The target was an S9 family peptidase from Phytoactinopolyspora, possibly represented by only one of its domains.

Target sequence: MPVLPPGLFRRWVHMQEEDTEDIRVYRPAEYPLPPARSRDGIEFRPDGTFVRWALGPVDAPVASDEQTWSGDSEDTLRLLGPDGGTDAVLRIADLTDDVLRLRPIQG

Starting binder, a minibinder of 79 residues: DLAFGYRVFRRFRREFRRDARRVFRRNRDPARKRQLLPVIFAHLAHETERLRPHMSEEEFQLVLRLLKEELERQLRKVQ

In silico complex, binder last:
Amino acid sequence: MPVLPPGLFRRWVHMQEEDTEDIRVYRPAEYPLPPARSRDGIEFRPDGTFVRWALGPVDAPVASDEQTWSGDSEDTLRLLGPDGGTDAVLRIADLTDDVLRLRPIQG
Amino acid sequence: DLAFGYRVFRRFRREFRRDARRVFRRNRDPARKRQLLPVIFAHLAHETERLRPHMSEEEFQLVLRLLKEELERQLRKVQ
């Protein structure tokens, strides 16, 4: 069974300023980010749950969505819809202690 | 003295058991459960590595060994 990198399993804040056409850039929730009225984020949980959340004006996370993730390989995972079908495919283009770069693939 | 290592283990065992209960509650497929329980272990092993500067080598290996034993215990419950 492919094993996703364990550093993936933490809260990530979208750093939209660093996005490219093909890459979404995320920083750890603890990372010093420029002030913003709100930022969205994601979390992959080891229990198989993928969570989307928003950071409000007082920096309180509000979870808005849950999906199931499934690992296809050490750098590729799928987000599953309520019927078990694939809603999105994500490639981990880069993962360090300070950055997660995701490449959405046709979804 | 291994006191800190046992304290780290007890905390991470609690987290492991919490996450494992969620795996068992949310997934009916035994194959999926067998996929996810090692993910919990790998996550907690990674968290143990982050604490390595605060542990002796003996404490570090103790925590990993005990967490692996917990993984084995959880895997024996899969049907």
């Amino acid at each position: 069974m492919p094993v996703l990198p364990p550093g993936l399993f933490r809260r990530w804040v979208h750093m939209q300023e660093e996005d490219t056409e093909d890459i979404r850039v995320y920083r750890p929730a603890e990372y010093p980010l420029p002030p913003a009225r709100s930022r969205d984020g994601i979390e992959f949980r080891p229990d198989g749950t993928f969570v989307r959340w928003a950071l409000g004006p007082v920096d309180a996370p509000v979870a808005s969505d849950e999906q199931t993730w499934s690992g296809d390989s050490e750098d590729t995972l799928r987000l599953l819809g309520p019927d078990g079908g694939t809603d999105a495919v994500l490639r981990i283009a880069d993962l360090t202690d300070d950055v997660l770069r995701l490449r959405p693939i046709q979804g | 003295d291994l006191a800190f290592g046992y304290r780290v283990f007890r905390r991470f065992r609690r987290e492991f058991r919490r996450d494992a209960r969620r795996v068992f509650r949310r997934n009916r497929d035994p194959a999926r459960k067998r996929q996810l329980l090692p993910v919990i272990f790998a996550h907690l092993a990674h968290e143990t590595e982050r604490l390595r500067p605060h542990m002796s080598e003996e404490e570090f290996q103790l925590v990993l060994r005990l967490l692996k034993e917990e993984l084995e215990r959880q895997l024996r419950k899969v049907q």

The structures and every effect on binding reported here were computed with a structure prediction model, and none was measured.

The first candidate carried a single mutation, leucine 36 to isoleucine, in the second helix of the binder. In the starting design, which served as the first parent, Leu36 lay against Asp47, Gly48 and Trp69 of the target. The mutation was predicted to render the binder less potent at binding the target, and the parent was kept. The model could not place Ile36 reliably, so its new contacts are unknown. Since the two side chains are about equally greasy, the difference probably lay in shape, isoleucine being branched closer to the backbone.

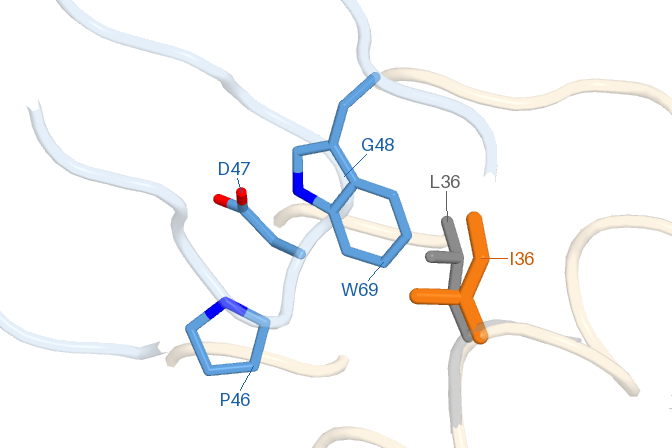
Close-up of leucine 36 to isoleucine, with the old side chain in gray, the new one in orange and target residues Pro46, Asp47, Gly48 and Trp69 in blue; the variant is laid onto the earlier design's pose. Dashes in these pictures mark polar contacts in a single prediction; only those that persist from model to model count as bonds in the text.

The next candidate changed alanine 42 to glutamine, also in helix 2. Ala42 had made only slight contact with the target, at Pro6. Introducing glutamine here increased the binder's predicted affinity for the target, and the mutation was carried forward into a new parent. Gln42 itself still touched the target only lightly, at Val3, Leu4 and Pro6. Elsewhere, the binder's Arg22 now formed a salt bridge with the target's Asp47. The longer, polar side chain may have helped through its slightly wider reach, but such light contacts do not fully explain the gain.

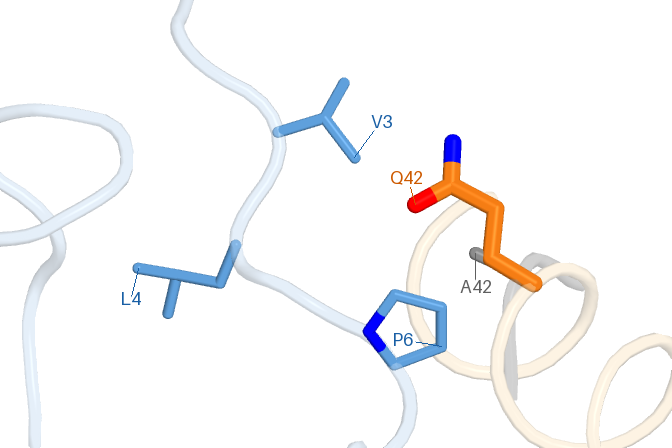
Close-up of alanine 42 to glutamine, with target residues Val3, Leu4 and Pro6.

Attention then moved to helix 1, where aspartate 19 was mutated to leucine. Asp19 sat close to Asp47 of the target, so that two negative charges faced each other. Against the running best, the aspartate 19 to leucine variant was predicted to win on affinity, and it became the parent. Leu19 rested against the target's Pro46. The likely reason is that the mutation removed a repulsion and put a nonpolar side chain beside a nonpolar residue.

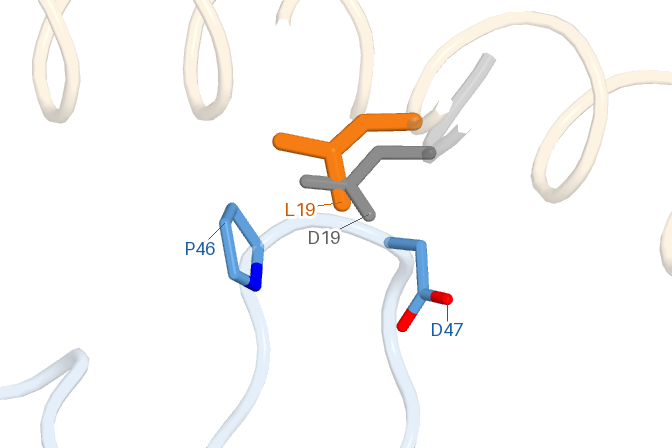
Close-up of aspartate 19 to leucine, with target residues Pro46 and Asp47.

A double mutation followed: arginine 26 to glycine in helix 1 and leucine 36 to methionine in helix 2. In the parent, Arg26 lay along Thr49 and formed a salt bridge with Glu66 of the target, while Leu36 still contacted Asp47, Gly48 and Trp69. The model suggested that this pair left affinity for the target far lower than before, and the parent stood. Gly26 had no lasting contact with the target. Met36 reached Pro46, Asp47 and Gly48 but no longer Trp69, and the binder's Val39 also lost its contact with that tryptophan. Loss of the charged side chain at position 26 probably contributed, although the two mutations were not separated.

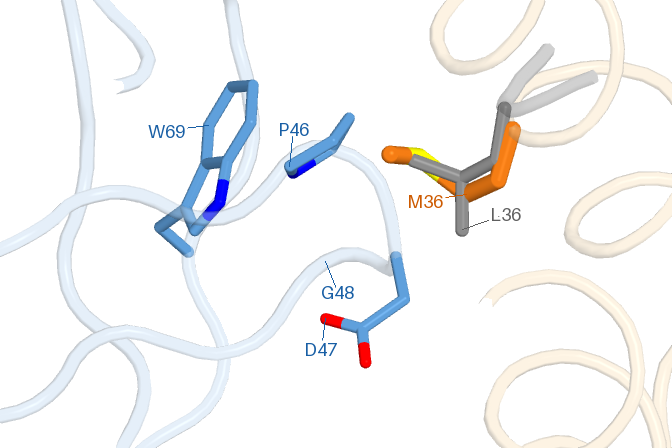
Close-up of leucine 36 to methionine, with target residues Pro46, Asp47, Gly48 and Trp69.

Arginine 32, near the start of helix 2, was next changed to glutamine. The arginine side chain had been hydrogen-bonded to the backbone of the target's Trp69. Arginine 32 to glutamine was evaluated for its predicted effect on binding to the target, and the call was strongly unfavorable; the parent was unchanged. No dependable position was found for Gln32. Glutamine is polar but shorter and uncharged, which suggests that the length or charge of arginine mattered here.

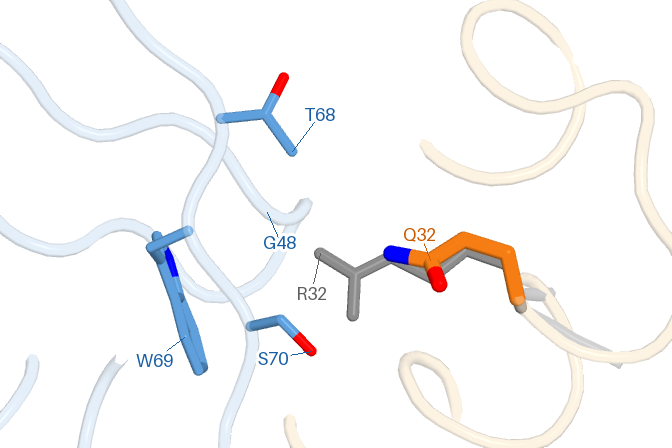
Close-up of arginine 32 to glutamine, with target residues Gly48, Thr68, Trp69 and Ser70.

Two nonpolar residues were then replaced together, with leucine 19 to methionine in helix 1 and leucine 36 to isoleucine in helix 2. Leu19 had been in contact with Pro46, and Leu36 with Asp47, Gly48 and Trp69. The pair was predicted to render the binder far less potent at binding the target, and neither mutation was kept. Both new side chains were placed with too little certainty for contacts to be assigned. Isoleucine 36 had already been unfavorable alone in an earlier parent, so a poorer fit at that position may be part of the cause; the share of methionine 19 cannot be told.

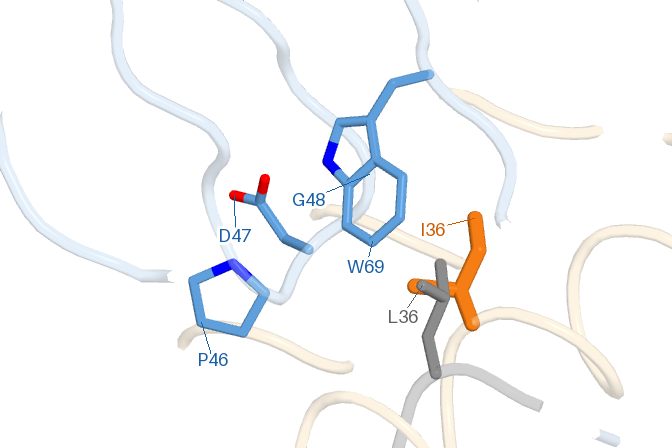
Close-up of leucine 36 to isoleucine, with target residues Pro46, Asp47, Gly48 and Trp69.

The following candidate combined arginine 22 to lysine in helix 1 with arginine 32 to glutamate in helix 2. Arg22 lay against Asp47 of the target and paired with its charge, although the target's Arg45, of like charge, was also near. Arg32 held its hydrogen bond to the backbone of Trp69. Introducing the two mutations into the binder sharply decreased its predicted affinity for the target, so the parent remained in place. Neither new side chain had a trustworthy position. Lysine keeps the positive charge at position 22, whereas glutamate reverses it at position 32, so the reversal is the more obvious suspect, but the pair leaves this unproven.

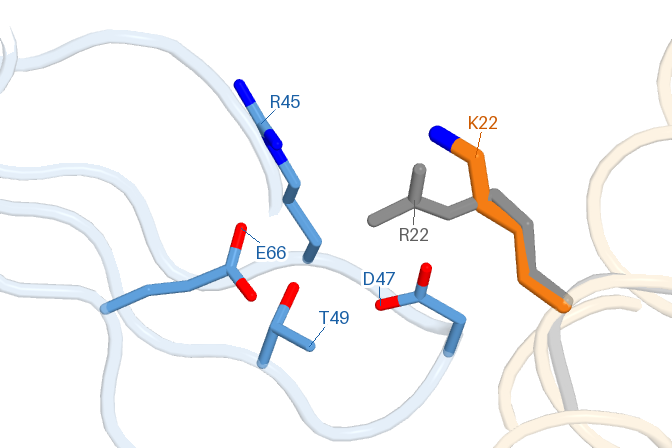
Close-up of arginine 22 to lysine, with target residues Arg45, Asp47, Thr49 and Glu66; the variant is laid onto the earlier design's pose.

Arginine 34 in helix 2 was mutated to tyrosine. This arginine had no steady contact with the target. Against the running best, the arginine 34 to tyrosine variant was predicted to lose on affinity, and it was set aside. Tyr34 made no steady contact either, so the interface offers no explanation for the loss.

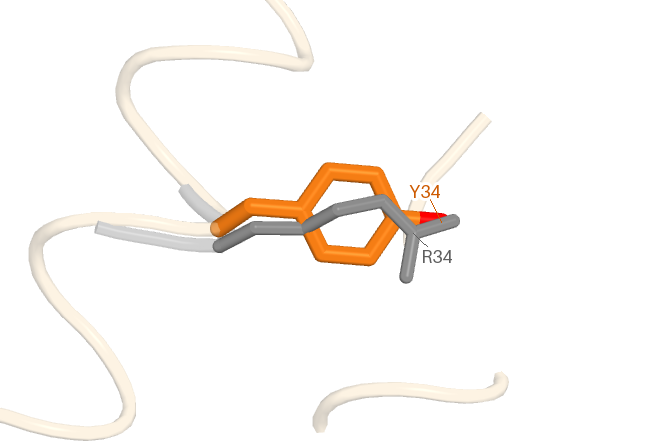
Close-up of arginine 34 to tyrosine, with no target residue close enough to be drawn.

Position 32 was revisited with arginine 32 to tryptophan. The side chain being replaced was again the one hydrogen-bonded to the backbone of the target's Trp69. The model suggested that this mutation left affinity for the target far lower than before, and arginine was retained. Trp32 could not be positioned with confidence. A bulky aromatic ring lacks arginine's charge, and its size may not have suited the site.

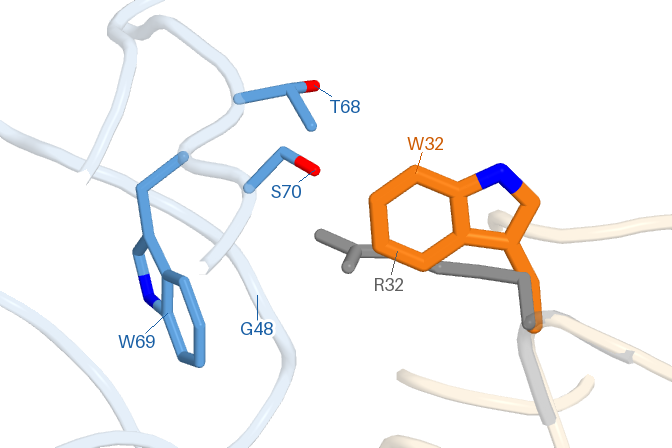
Close-up of arginine 32 to tryptophan, with target residues Gly48, Thr68, Trp69 and Ser70; the variant is laid onto the earlier design's pose.

In the next candidate, glutamine 35 in helix 2 became glutamate. Gln35 had been in contact with Met1 of the target. Glutamine 35 to glutamate was evaluated for its predicted effect on binding to the target, and the call was unfavorable; the parent was not replaced. Glu35 only grazed Met1, Ser70 and Gly71, and the binder's Arg26 lost its contact with Thr49. A charged side chain is probably a poorer partner than a neutral one for the nonpolar Met1.

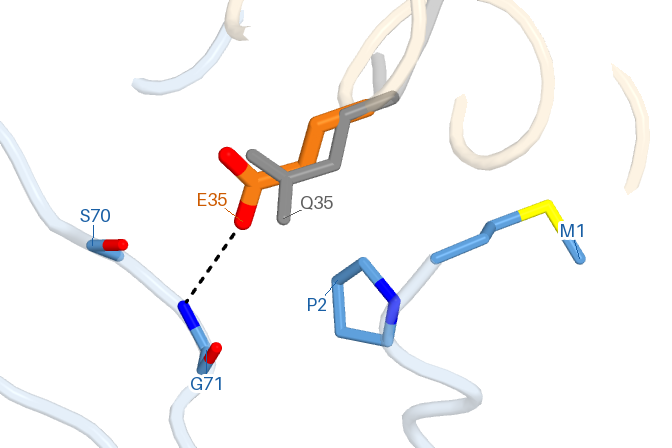
Close-up of glutamine 35 to glutamate, with target residues Met1, Pro2, Ser70 and Gly71.

Two neighboring arginines of helix 2 were then changed together, arginine 32 to tyrosine and arginine 34 to leucine. As before, Arg32 was hydrogen-bonded to the backbone of Trp69, and Arg34 had no steady partner on the target. The pair was predicted to render the binder less potent at binding the target, and the parent was retained. Tyr32 kept a hydrogen bond to the Trp69 backbone and added contacts with Thr68 and Ser70, while Leu34 brushed Met1. Arg26 gained a hydrogen bond to Thr49 and contact with Thr68, and Gln35 a hydrogen bond to Ser70. Against this, the binder lost the salt bridge from Arg26 to Glu66, the contact of Val39 with Trp69 and that of His46 with Gly7. The missing charge pair may have outweighed the gains, but the mutations were not tested apart.

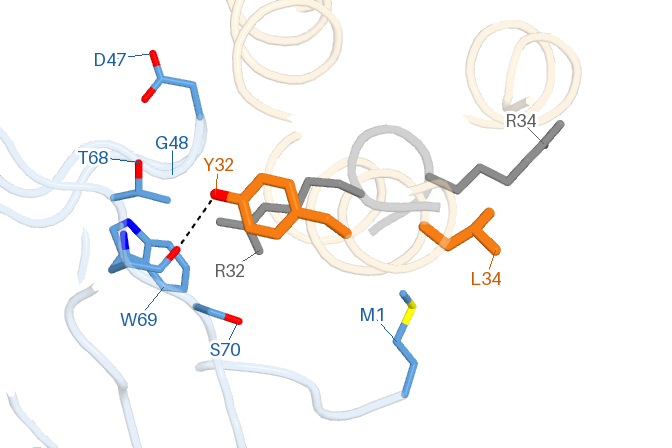
Close-up of arginine 32 to tyrosine and arginine 34 to leucine, with target residues Met1, Asp47, Gly48, Thr68, Trp69 and Ser70.

Glutamine 42, acquired earlier, was next mutated to lysine. In the parent it touched Leu4 and Pro6 of the target only lightly. Introducing lysine here greatly decreased the binder's predicted affinity for the target, and Gln42 stayed. The lysine had no reliable placement. One plausible reason is that a full positive charge is poorly suited to a neighborhood containing the nonpolar Leu4 and Pro6.

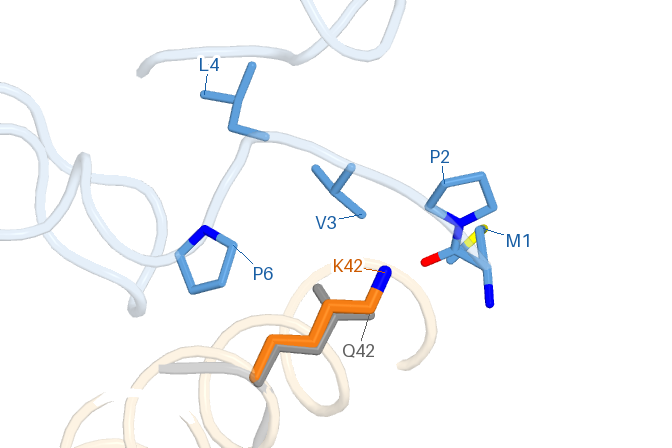
Close-up of glutamine 42 to lysine, with target residues Met1, Pro2, Val3, Leu4 and Pro6; the variant is laid onto the earlier design's pose.

Leucine 19, another acquired residue, was replaced by tryptophan. Leu19 had rested against Pro46. Against the running best, the leucine 19 to tryptophan variant was predicted to tie on affinity, and the parent, with leucine, was kept. Trp19 touched Arg45 and Asp47 as well as Pro46. The larger surface evidently brought no net advantage, perhaps because leucine already covered the nonpolar proline.

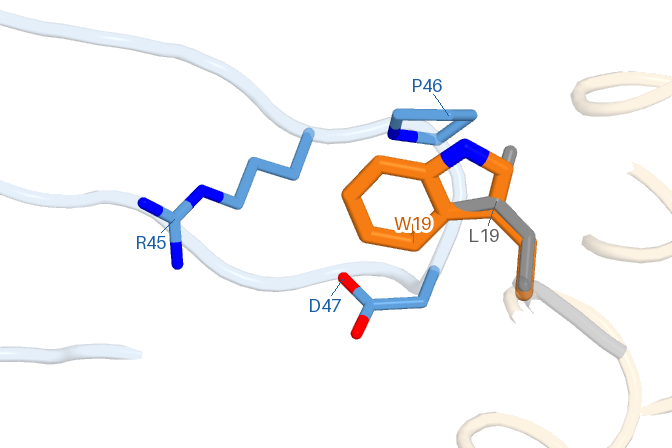
Close-up of leucine 19 to tryptophan, with target residues Arg45, Pro46 and Asp47.

Arginine 22 was then mutated to tyrosine. The arginine lay against Asp47 and formed a salt bridge with it, with Arg45 of the target nearby. The model suggested that this mutation left affinity for the target far lower than before, and it was not adopted. Tyr22 still lay against Asp47 but, being uncharged, could not form the salt bridge, which is the likely reason for the loss.

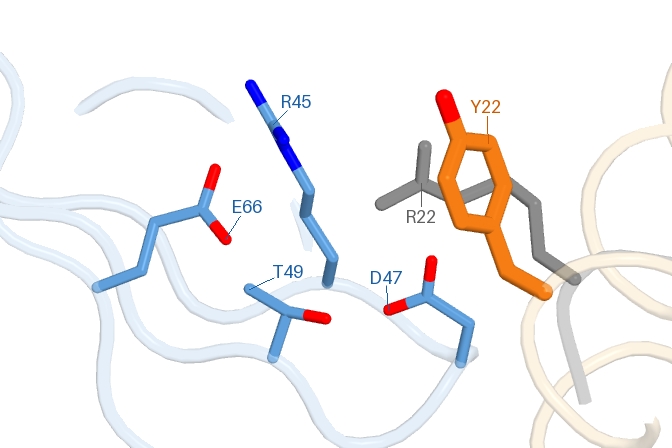
Close-up of arginine 22 to tyrosine, with target residues Arg45, Asp47, Thr49 and Glu66.

The next candidate replaced two histidines of helix 2, histidine 43 to tyrosine and histidine 46 to tyrosine. His43 had contacted Phe9 and Pro46 of the target, and His46 had contacted Pro6 and Gly7. The double mutation was evaluated for its predicted effect on binding to the target, and the call was favorable; both tyrosines entered the new parent. Each touched the same target residues as the histidine before it. The larger aromatic ring of tyrosine probably suits these largely nonpolar surroundings better, though the gain cannot be assigned to either position alone.

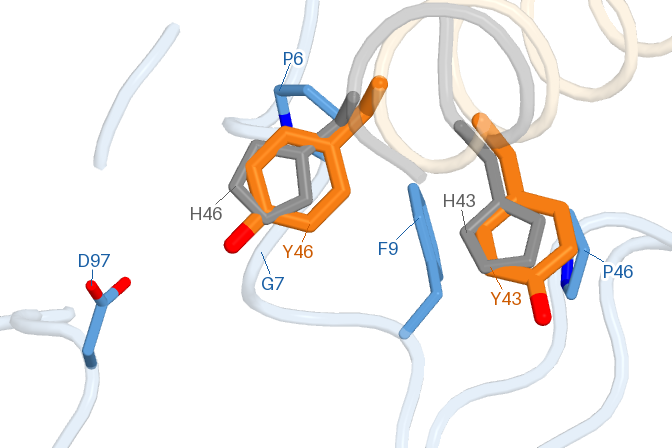
Close-up of histidine 43 to tyrosine and histidine 46 to tyrosine, with target residues Pro6, Gly7, Phe9, Pro46 and Asp97.

Glutamine 35 to glutamate then returned, this time together with proline 38 to arginine, also in helix 2. Gln35 had been in contact with Met1, whereas Pro38 had no steady contact with the target. The pair was predicted to render the binder more potent at binding the target, and this candidate became the parent. Neither Glu35 nor Arg38 had a steady contact, so the interface does not account for the gain. Glutamate 35 had been unfavorable alone in an earlier parent, and arginine 38 was never tested by itself.

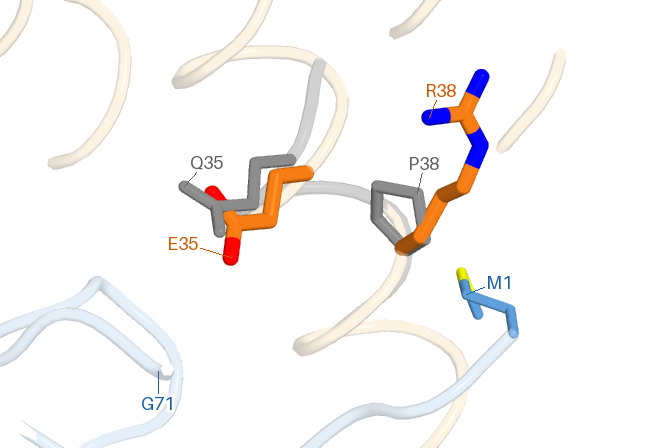
Close-up of glutamine 35 to glutamate and proline 38 to arginine, with target residues Met1 and Gly71.

The last candidate combined arginine 22 to tyrosine in helix 1 with tyrosine 43 to tryptophan in helix 2. In this parent, Arg22 lay against Asp47 and formed salt bridges with both Asp47 and Glu66, while Tyr43 contacted Phe9 and Pro46. Introducing the pair into the binder greatly decreased its predicted affinity for the target, and the parent was left standing. Neither new side chain was confidently placed. Loss of the positive charge at position 22 probably weighed heavily, as it had in the single mutant; the effect of tryptophan 43 remains unresolved.

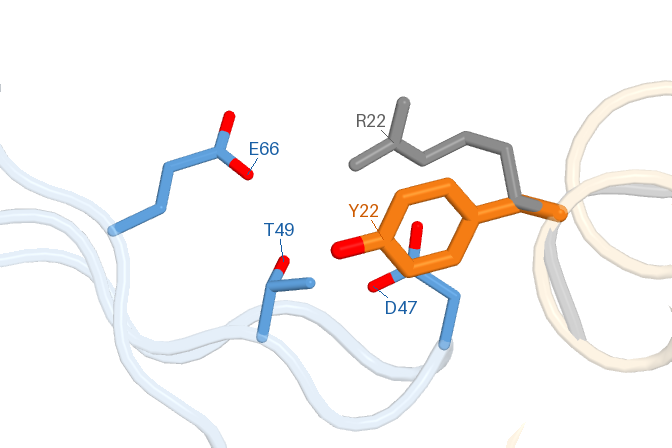
Close-up of arginine 22 to tyrosine, with target residues Asp47, Thr49 and Glu66; the variant is laid onto the earlier design's pose.

The best design overall was therefore the parent of that last candidate, which combined aspartate 19 to leucine, glutamine 35 to glutamate, proline 38 to arginine, alanine 42 to glutamine, and histidines 43 and 46 to tyrosine. It was predicted to bind far better than the starting design.

Final binder: DLAFGYRVFRRFRREFRRLARRVFRRNRDPARKRELLRVIFQYLAYETERLRPHMSEEEFQLVLRLLKEELERQLRKVQ

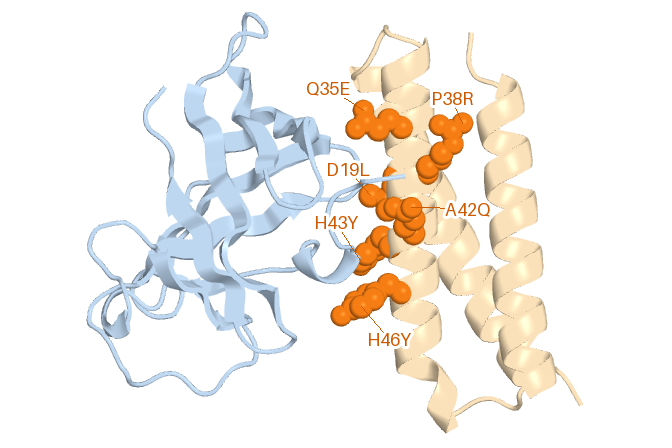
The whole final complex, with the target in pale blue, the binder in pale orange and the side chains that differ from the start as orange spheres.

Taken together, the predictions favor a binder that meets this target with two helices of different character. On helix 1, positions 22 and 26 call for arginine, facing the acidic Asp47 and Glu66; tyrosine at 22 was strongly unfavorable, while the evidence against lysine 22 and glycine 26 comes only from double mutants. Position 19 should avoid a negative charge near Asp47 and favors a nonpolar side chain against Pro46, with leucine and tryptophan about equal.

On helix 2, arginine is favored at position 32, where it bonds to the backbone of Trp69; glutamine and tryptophan were both much worse, and tyrosine, tested only alongside a second mutation, did not match it even with that bond kept. Leucine is favored at position 36, beside Asp47, Gly48 and Trp69, since isoleucine was worse alone and methionine fared badly in a pair. Val39 and Ile40, never varied, complete the nonpolar surface against Phe9, Pro46 and Trp69. Tyrosines are favored at 43 and 46, as a pair, against Phe9, Pro46, Pro6 and Gly7. At position 42, neutral glutamine is preferred to alanine and strongly preferred to lysine. Positions away from steady contact still mattered: tyrosine at 34 was unfavorable, and glutamate 35 was favorable only in the company of arginine 38 and the two tyrosines, for reasons the contacts do not reveal.